An arginine projecting from a helix stands out in this binding site, with a lysine beside it and exposed hydrophobic side chains nearby. The target is a RelE/ParE family toxin of a type II toxin-antitoxin system from Verrucomicrobiota, and the binder is a 118-residue nanobody. All structures and binding outcomes here are computer predictions, not measurements.

Target sequence: MFTMHSARKEQRELVRQLVYTVITRDMSTFNPDRFKSWIKETDARFRKVSLMLRFEIRDRVVYFRVKEIRSGRVVYEFETSTRVPFDDRDVIMSVEEGTPSLR

Starting nanobody, numbered sequentially along the chain: QVQLVESGGGLVQPGGSLRLSCAASGFTFADYNLNWYRQVPGQGLEWVTSIQTDGQTDYADSVKGRFTVSRDNPKSTVSLQMNSLKPEDTGVYYCMADDIYDEIYLHWGQGTQVTVSS

Structure prediction before any mutation:
């Protein structure tokens, strides 16, 4: 039987695992296309725990925000320890999006 | 412009069934993945199920075998058949659509209340 406490505990553990996956990812292994694909795939996993992954790139450092999927409230923020070998424009210029919502 | 309107919620006894519908307008329905989320009072939003543009489905463990999601592209509707309902299924159920071509913005319905109580 799924209880209120049990639901929150199980969801918190899944969130920790997903956040750990992002924190430990070596950004230097990406090109723009692989990064966008990885972001979409990872965000899809966050959506199943009612969160979404957003990012911004400054000086080749990726700044992540994890948000509640409906409210948009930021629940985690962190920057990567490794750098991407491209800048923000390489990602924006190569997507069909009008604004960077995955950011 | 984009609208999602959920319906079919109500009060039902444990073990009962309900069928929710979500009517969509303002976009090309066939190009969107459809999702159901639910909000339990005092808790965060919980993912329930998704159905992709190709009809592929996925379910939260807590609802597998009891809930069935389906889509009717000609009618621009997604439905959720809920069987063997339990008190823990009580909540506000939201329909959500995401564009497979433009993943910038997620579109949400206003929700429909489901109450499972004796």
């Amino acid at each position: 039987m799924f209880t209120m406490h049990s639901a929150r505990k199980e969801q918190r553990e899944l969130v920790r695992q997903l956040v750990y996956t992002v924190i430990t990812r070596d950004m230097s292994t990406f090109n723009p296309d692989r990064f966008k694909s990885w972001i979409k795939e990872t965000d899809a996993r966050f959506r199943k725990v009612s969160l979404m992954l957003r990012f911004e790139i400054r000086d080749r450092v990726v700044y992540f925000r994890v948000k509640e999927i409906r409210s948009g409230r930021v629940v985690y923020e962190f920057e990567t320890s490794t750098r991407v070998p491209f800048d923000d424009r390489d990602v924006i210029m190569s997507v069909e999006e009008g604004t960077p919502s995955l950011r | 412009q984009v609208q999602l309107v959920e319906s079919g919620g109500g009060l039902v006894q444990p073990g009962g069934s309900l069928r929710l519908s979500c009517a969509a307008s303002g976009f090309t329905f066939a190009d969107y993945n459809l999702n159901w989320y639910r909000q339990v009072p005092g808790q965060g939003l919980e993912w329930v199920t998704s159905i992709q543009t190709d009809g592929q489905t996925d379910y939260a463990d807590s609802v597998k075998g009891r809930f069935t999601v389906s889509r009717d592209n000609p009618k621009s509707t997604v439905s959720l058949q809920m069987n063997s309902l339990k008190p823990e299924d009580t909540g506000v159920y939201y329909c959500m659509a995401d564009d497979i071509y433009d993943e910038i913005y997620l579109h949400w319905g206003q929700g429909t209340q489901v109450t499972v109580s004796s």

At the start, that arginine, target Arg47, forms a salt bridge with Asp98 in the nanobody's CDR3, while target Lys48 pairs with Asp58 in CDR2. Framework residues Tyr37, Leu45, Trp47, Tyr94 and Trp108 engage the target around Ser50, Ile69 and Arg70. All substitutions are in the nanobody, and each design is built on and compared with the reference, the best design up to that point.

The first design changes Glu103 to Trp and Leu106 to Tyr, both in CDR3, and predicted affinity increases. Glu103 only grazes the target, whereas the tryptophan lies against target Ile39, Asp43 and Leu102. Tyr106 keeps the leucine's contact with target Ile69, adds packing against Arg47 and Met52, and hydrogen bonds to Asp43, Arg47 and Arg54. The pose shifts, and the backbone of nanobody Ile104 gains a hydrogen bond to target Arg54. The larger rings probably cover more hydrophobic surface, although their contributions cannot be separated. This design becomes the reference.

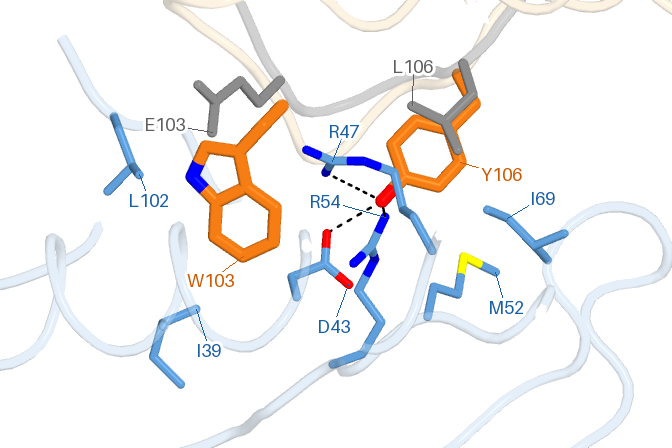
Glu103 to Trp and Leu106 to Tyr near target Ile39, Asp43, Arg47 and Ile69, with old side chains gray, new ones orange and target residues blue. Throughout, dashed lines are the polar contacts of just the one model drawn; only those that persist from model to model count as bonds in the text.

Changing Asp58 to Leu in CDR2 and Asp102 to Asn in CDR3 gives a large predicted loss. In the reference, Asp58 pairs with target Lys48 and Asp102 touches target Ser101. The variant has no reliable pose, so its contacts are unknown, but leucine cannot form a salt bridge, which is a plausible cause.

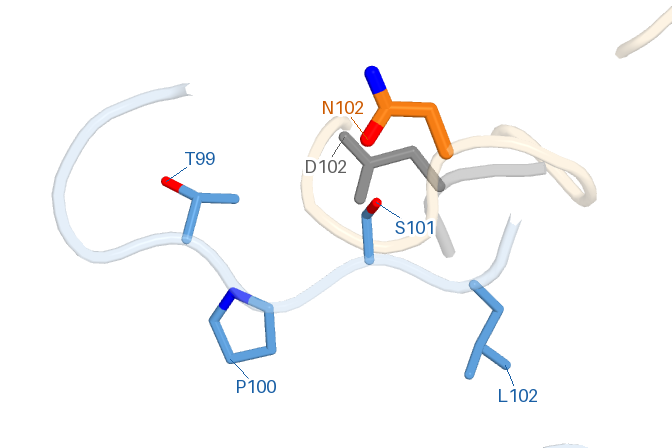
Asp102 to Asn, overlaid on the reference pose beside target Pro100, Ser101 and Leu102.

With Asp58 to Arg and Asp98 to Pro, predicted binding is much weaker. No dependable complex emerges. The substitutions remove the acidic partners of target Lys48 and Arg47, respectively. Arginine would also bring a positive charge toward the lysine, and proline may distort the base of CDR3.

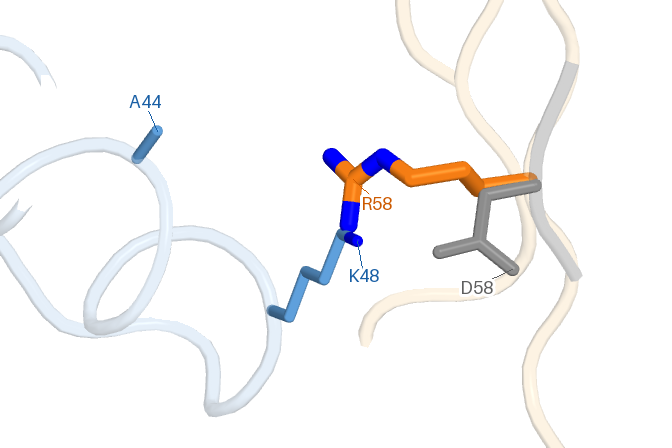
Asp58 to Arg, overlaid on the reference pose near target Ala44 and Lys48.

The next design changes Trp103 to Tyr and Tyr106 to Phe, and predicted affinity falls sharply. Both positions stay aromatic, yet the nanobody cannot be placed with confidence. Tyrosine offers less surface than tryptophan to target Ile39 and Leu102, and phenylalanine lacks the hydroxyl available for bonding to target Asp43, Arg47 and Arg54. Either difference could contribute.

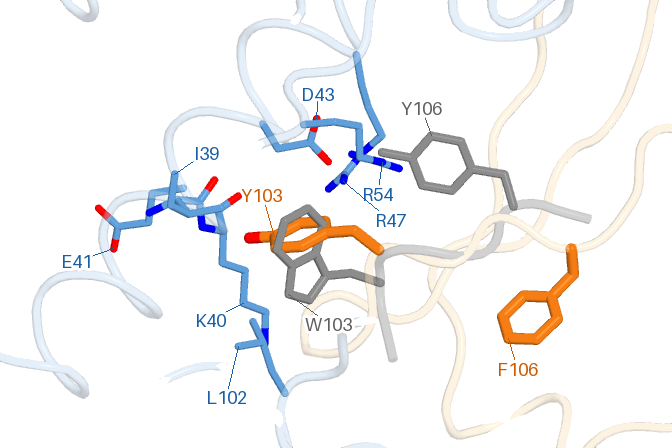
Trp103 to Tyr and Tyr106 to Phe, overlaid on the reference pose among target Ile39, Asp43, Arg47 and Leu102.

Tyr101 to Phe together with Tyr106 to Asn, both in CDR3, is predicted to diminish binding greatly. The pose moves, and Phe101 meets target Lys36, Ile39 and Lys40, where the tyrosine only brushed Arg103. Asn106 retains just a faint contact with target Met52 and Ile69, suggesting that a short polar side chain covers them poorly. Nanobody Met96 reaches target Ile69, but backbone hydrogen bonds from nanobody Trp47 and Ile100 to target Ser50 and Lys40 disappear.

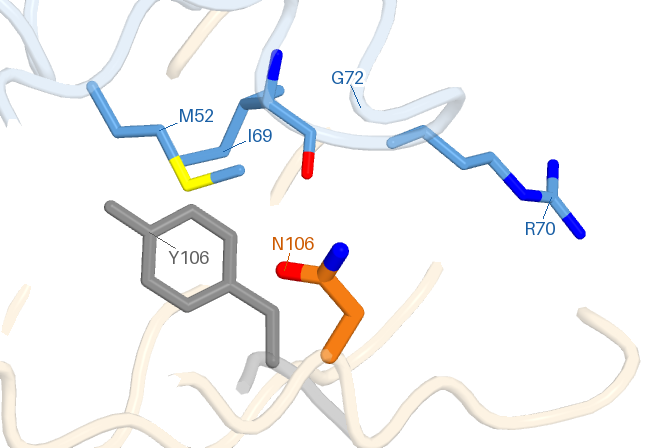
Tyr106 to Asn near target Met52, Ile69 and Arg70, with the old nanobody overlaid on the new pose.

When Tyr101 to Phe is paired with Tyr106 to Phe, predicted affinity is far lower. Phe101 finds no consistent partner. Phe106 still rests against target Arg47, Met52 and Ile69 but makes none of the tyrosine's hydrogen bonds. In the shifted pose, the backbones of nanobody Ile100 and Ile104 also lose their bonds to target Lys40 and Arg54. A bulky ring at 106 may fit poorly among these charged residues unless it can bond to them.

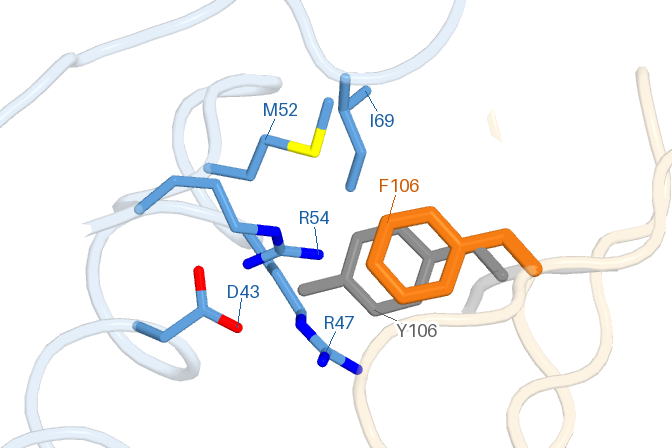
Tyr106 to Phe among target Asp43, Arg47, Met52, Arg54 and Ile69.

Combining Asp98 to Glu with Tyr106 to Phe produces a steep predicted loss. No credible pose is found. Glutamate preserves the charge that pairs with target Arg47 but extends it by a carbon, while the ring at 106 again lacks its hydroxyl. Phe106 is common to this and two earlier losses, which makes it suspect, though it never appears alone.

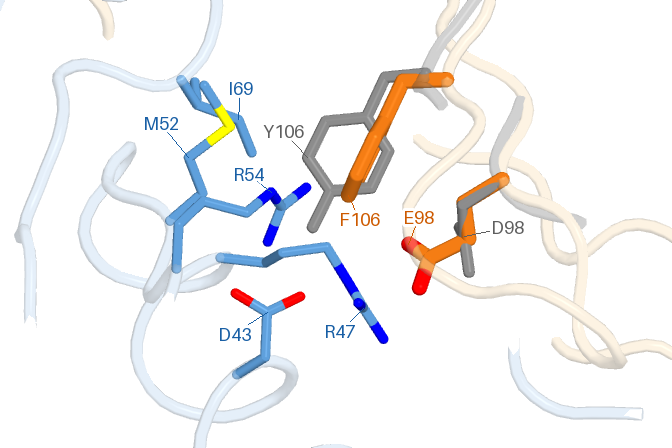
Asp98 to Glu and Tyr106 to Phe, overlaid on the reference pose near target Asp43, Arg47 and Arg54.

Tyr101 to His and Ile104 to Phe, both in CDR3, leave predicted affinity about the same. Position 101 trades a glancing contact with target Arg103 for one with Met93. Phe104 keeps the packing and backbone hydrogen bond to target Arg54 and also reaches Phe55. Nanobody Trp103 gains a backbone bond to Arg54 but loses touch with target Asp43. Because position 104 bonds through its main chain, it can probably accept varied side chains. The reference is unchanged.

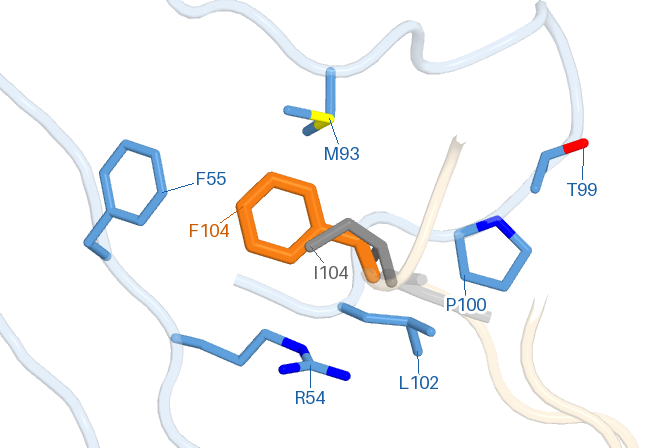
Ile104 to Phe near target Arg54, Phe55, Met93 and Leu102.

A design with Asp58 to Lys and Asp102 to Ser has much weaker predicted binding. Its placement is unresolved. Serine alters the residue touching target Ser101, but the likelier cause is the lysine, which replaces attraction to target Lys48 with an expected repulsion.

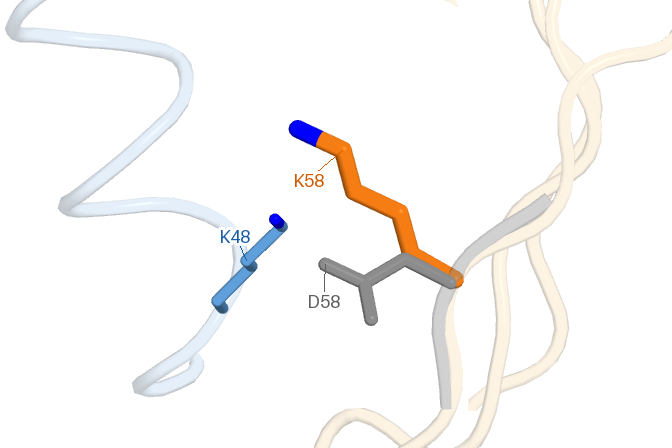
Asp58 to Lys, overlaid on the reference pose beside target Lys48.

On changing Trp103 to Leu and Ile104 to Leu, predicted affinity decreases. Leu103 leaves the tryptophan's site on target Ile39, Asp43 and Leu102 and contacts Met93 instead. Leu104 keeps the backbone bond to target Arg54 and takes over contact with Ile39 and Leu102. A small aliphatic side chain apparently makes an incomplete replacement for the broad indole there.

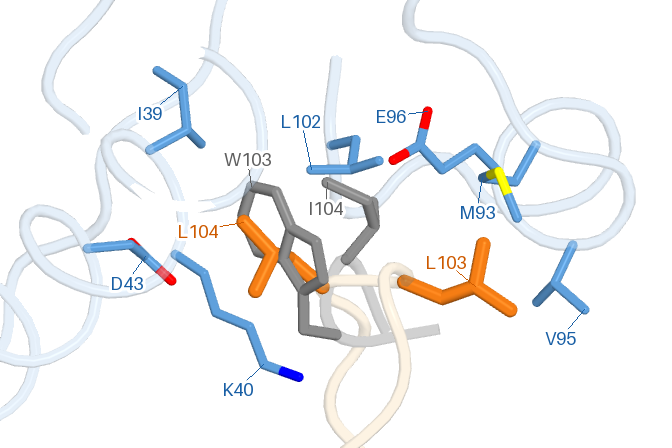
Trp103 to Leu and Ile104 to Leu near target Ile39, Asp43, Met93 and Leu102.

Asp58 to Lys with Trp103 to Val is predicted to diminish binding severely. There is no trustworthy structure to inspect. The pair reverses the charge facing target Lys48 and shrinks the side chain covering target Ile39 and Leu102, so two separate parts of the interface may suffer.

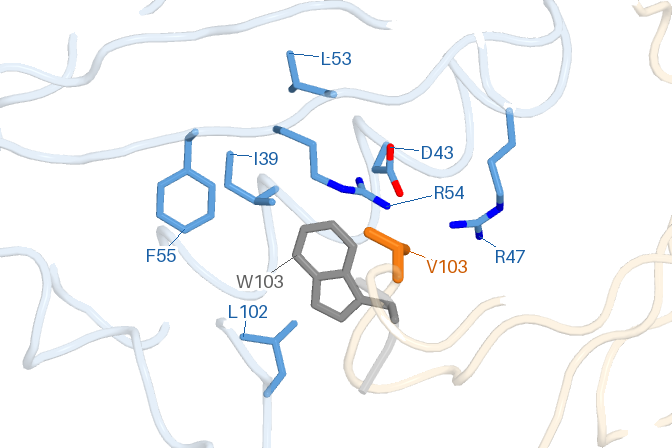
Trp103 to Val, overlaid on the reference pose near target Ile39, Asp43 and Leu102.

Introducing two acids, Ile104 to Asp and Tyr106 to Glu, leads to a large predicted loss. The nanobody adopts a different pose, in which Asp104 forms salt bridges with target Arg65 and Lys67, and Glu106 with Lys67. Their former contacts with target Arg54, Met52 and Ile69 vanish. Some new framework contacts form, but nanobody Tyr37 and Trp47 lose their hydrogen bonds to target Arg47 and Ser50. The added salt bridges seem unable to repay the lost packing and anchoring.

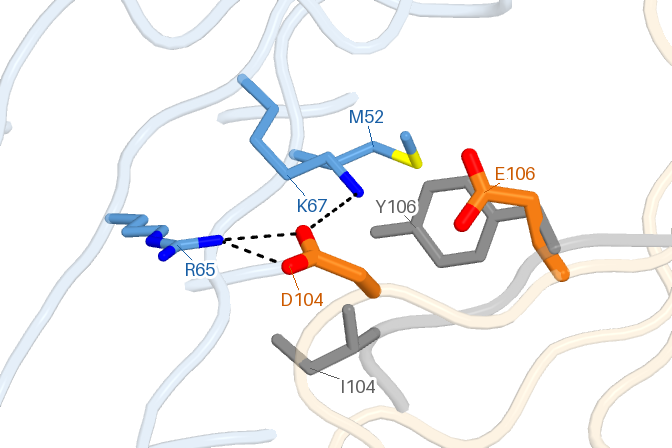
Ile104 to Asp and Tyr106 to Glu near target Met52, Arg65 and Lys67, with the old nanobody overlaid on the new pose.

With Tyr105 to Gln and Tyr106 to Leu in CDR3, predicted binding is stronger. Neither residue at 105 holds a steady contact with the target. Leu106, the starting residue, gives up the tyrosine's hydrogen bonds and touches only target Ile69, while the backbone of nanobody Trp103 gains a bond to target Arg47. The contacts do not fully explain the gain, though the smaller side chains may let the loop settle better. The hydrogen bonds at 106 are thus dispensable, at least with Gln105 and leucine. This design becomes the reference, carrying Trp103 forward.

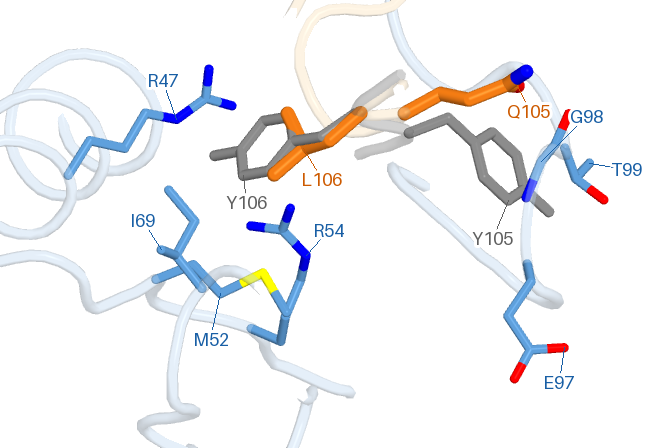
Tyr105 to Gln and Tyr106 to Leu near target Arg47, Met52, Arg54 and Ile69.

Tyr101 to Asn and Ile104 to Thr make little difference to predicted affinity. In the new reference, Tyr101 lies against target Arg103 and bonds to it through the backbone, whereas Asn101 only skims target Glu96 and Gly98. Thr104 loses the isoleucine's contact with target Met93 but keeps the packing and backbone bond to Arg54. The lost contacts appear to be peripheral, and the reference stands.

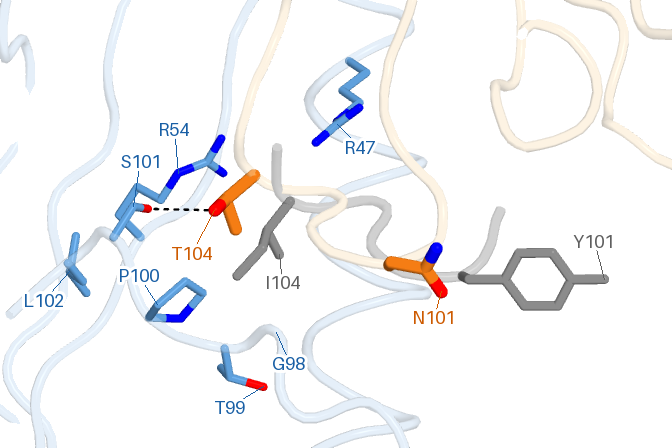
Tyr101 to Asn and Ile104 to Thr near target Arg54, Gly98 and Leu102.

For Asp58 to Lys combined with Tyr101 to Asp, predicted affinity is much lower. The complex has no well-defined pose. The tyrosine that meets target Arg103 is gone, but asparagine there was tolerated, so suspicion falls mainly on the broken salt bridge to target Lys48.

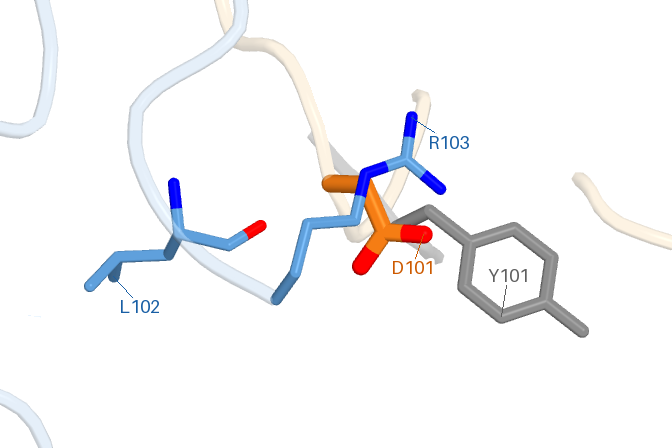
Tyr101 to Asp, overlaid on the reference pose beside target Leu102 and Arg103.

Tyr101 to Asp with Leu106 to Ile gives a predicted loss. Asp101 leaves target Arg103 and barely reaches Lys40, while Ile106 maintains contact with target Ile69. Nanobody Trp103 moves off target Lys40 toward Leu53 and Arg54, gaining a backbone bond to Arg54 as nanobody Ile104 loses its own. The added charge or the branching of isoleucine close to the backbone may unsettle the loop.

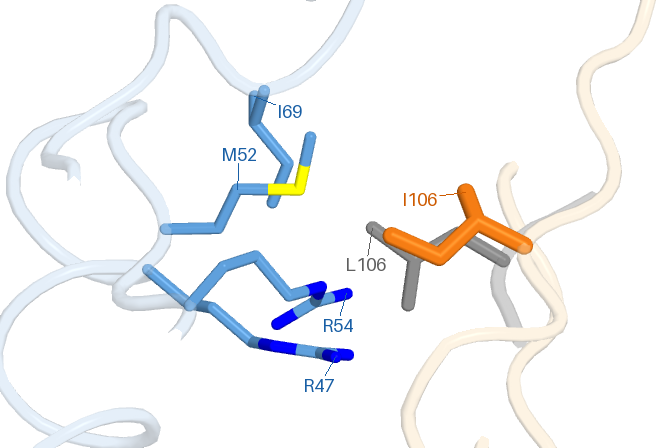
Leu106 to Ile near target Arg47, Met52, Arg54 and Ile69.

Changing Asp98 to Glu and Tyr101 to Val is predicted to diminish binding substantially. Glu98 still forms the salt bridge with target Arg47, and Val101 exchanges the contacts with target Arg103 for a slight one with Met93. The pose shifts, and nanobody Trp103 picks up target Arg54 but loses its contact with Lys40 and its backbone bond to Arg47. The longer acid may keep its pairing only by displacing the loop, although valine could share responsibility.

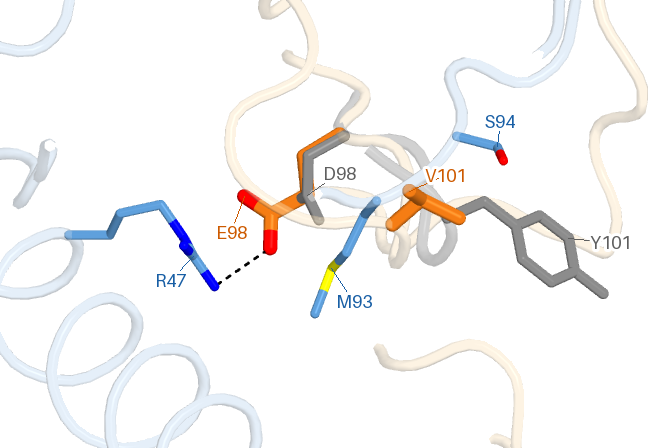
Asp98 to Glu and Tyr101 to Val near target Arg47, Met93 and Ser94, with the old nanobody overlaid on the new pose.

The best design overall differs from the start by Glu103 to Trp and Tyr105 to Gln, with position 106 back at leucine. Its predicted binding is far stronger than that of the starting nanobody, and confidence in the modelled interface is moderate.

Final sequence: QVQLVESGGGLVQPGGSLRLSCAASGFTFADYNLNWYRQVPGQGLEWVTSIQTDGQTDYADSVKGRFTVSRDNPKSTVSLQMNSLKPEDTGVYYCMADDIYDWIQLHWGQGTQVTVSS

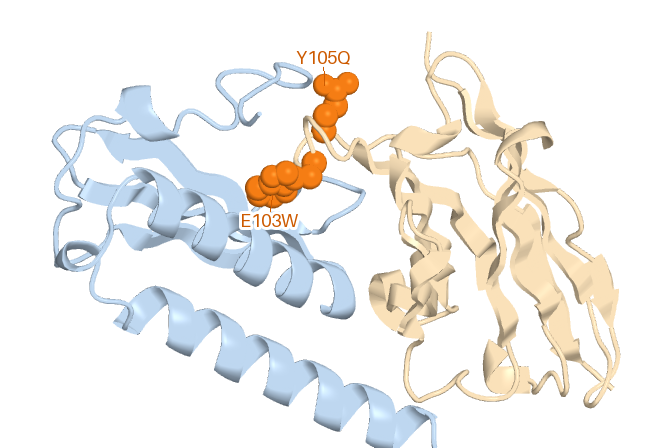
The whole final complex, with the target pale blue, the nanobody pale orange and the side chains that differ from the start as orange spheres.

The predictions favor a binder that meets target Lys48 and Arg47 with aspartates at 58 and 98, and covers target Ile39, Lys40, Asp43 and Met93 with tryptophan at 103. They favor leucine at 106 against target Ile69, alongside glutamine at 105. Position 104 bonds to target Arg54 through its backbone and accepts isoleucine, phenylalanine or threonine, while 101 tolerates tyrosine, histidine or asparagine in the combinations tried. Framework Tyr37, Leu45, Trp47, Tyr94 and Trp108 hold the target around Ser50, Ile69 and Arg70, but are never varied. The predictions disfavor a neutral or positive residue at 58, glutamate or proline at 98, smaller side chains in place of Trp103, phenylalanine or asparagine at 106, and added acids at 101, 104 or 106. Since every design changes two residues at once, each of these preferences is an inference from paired substitutions.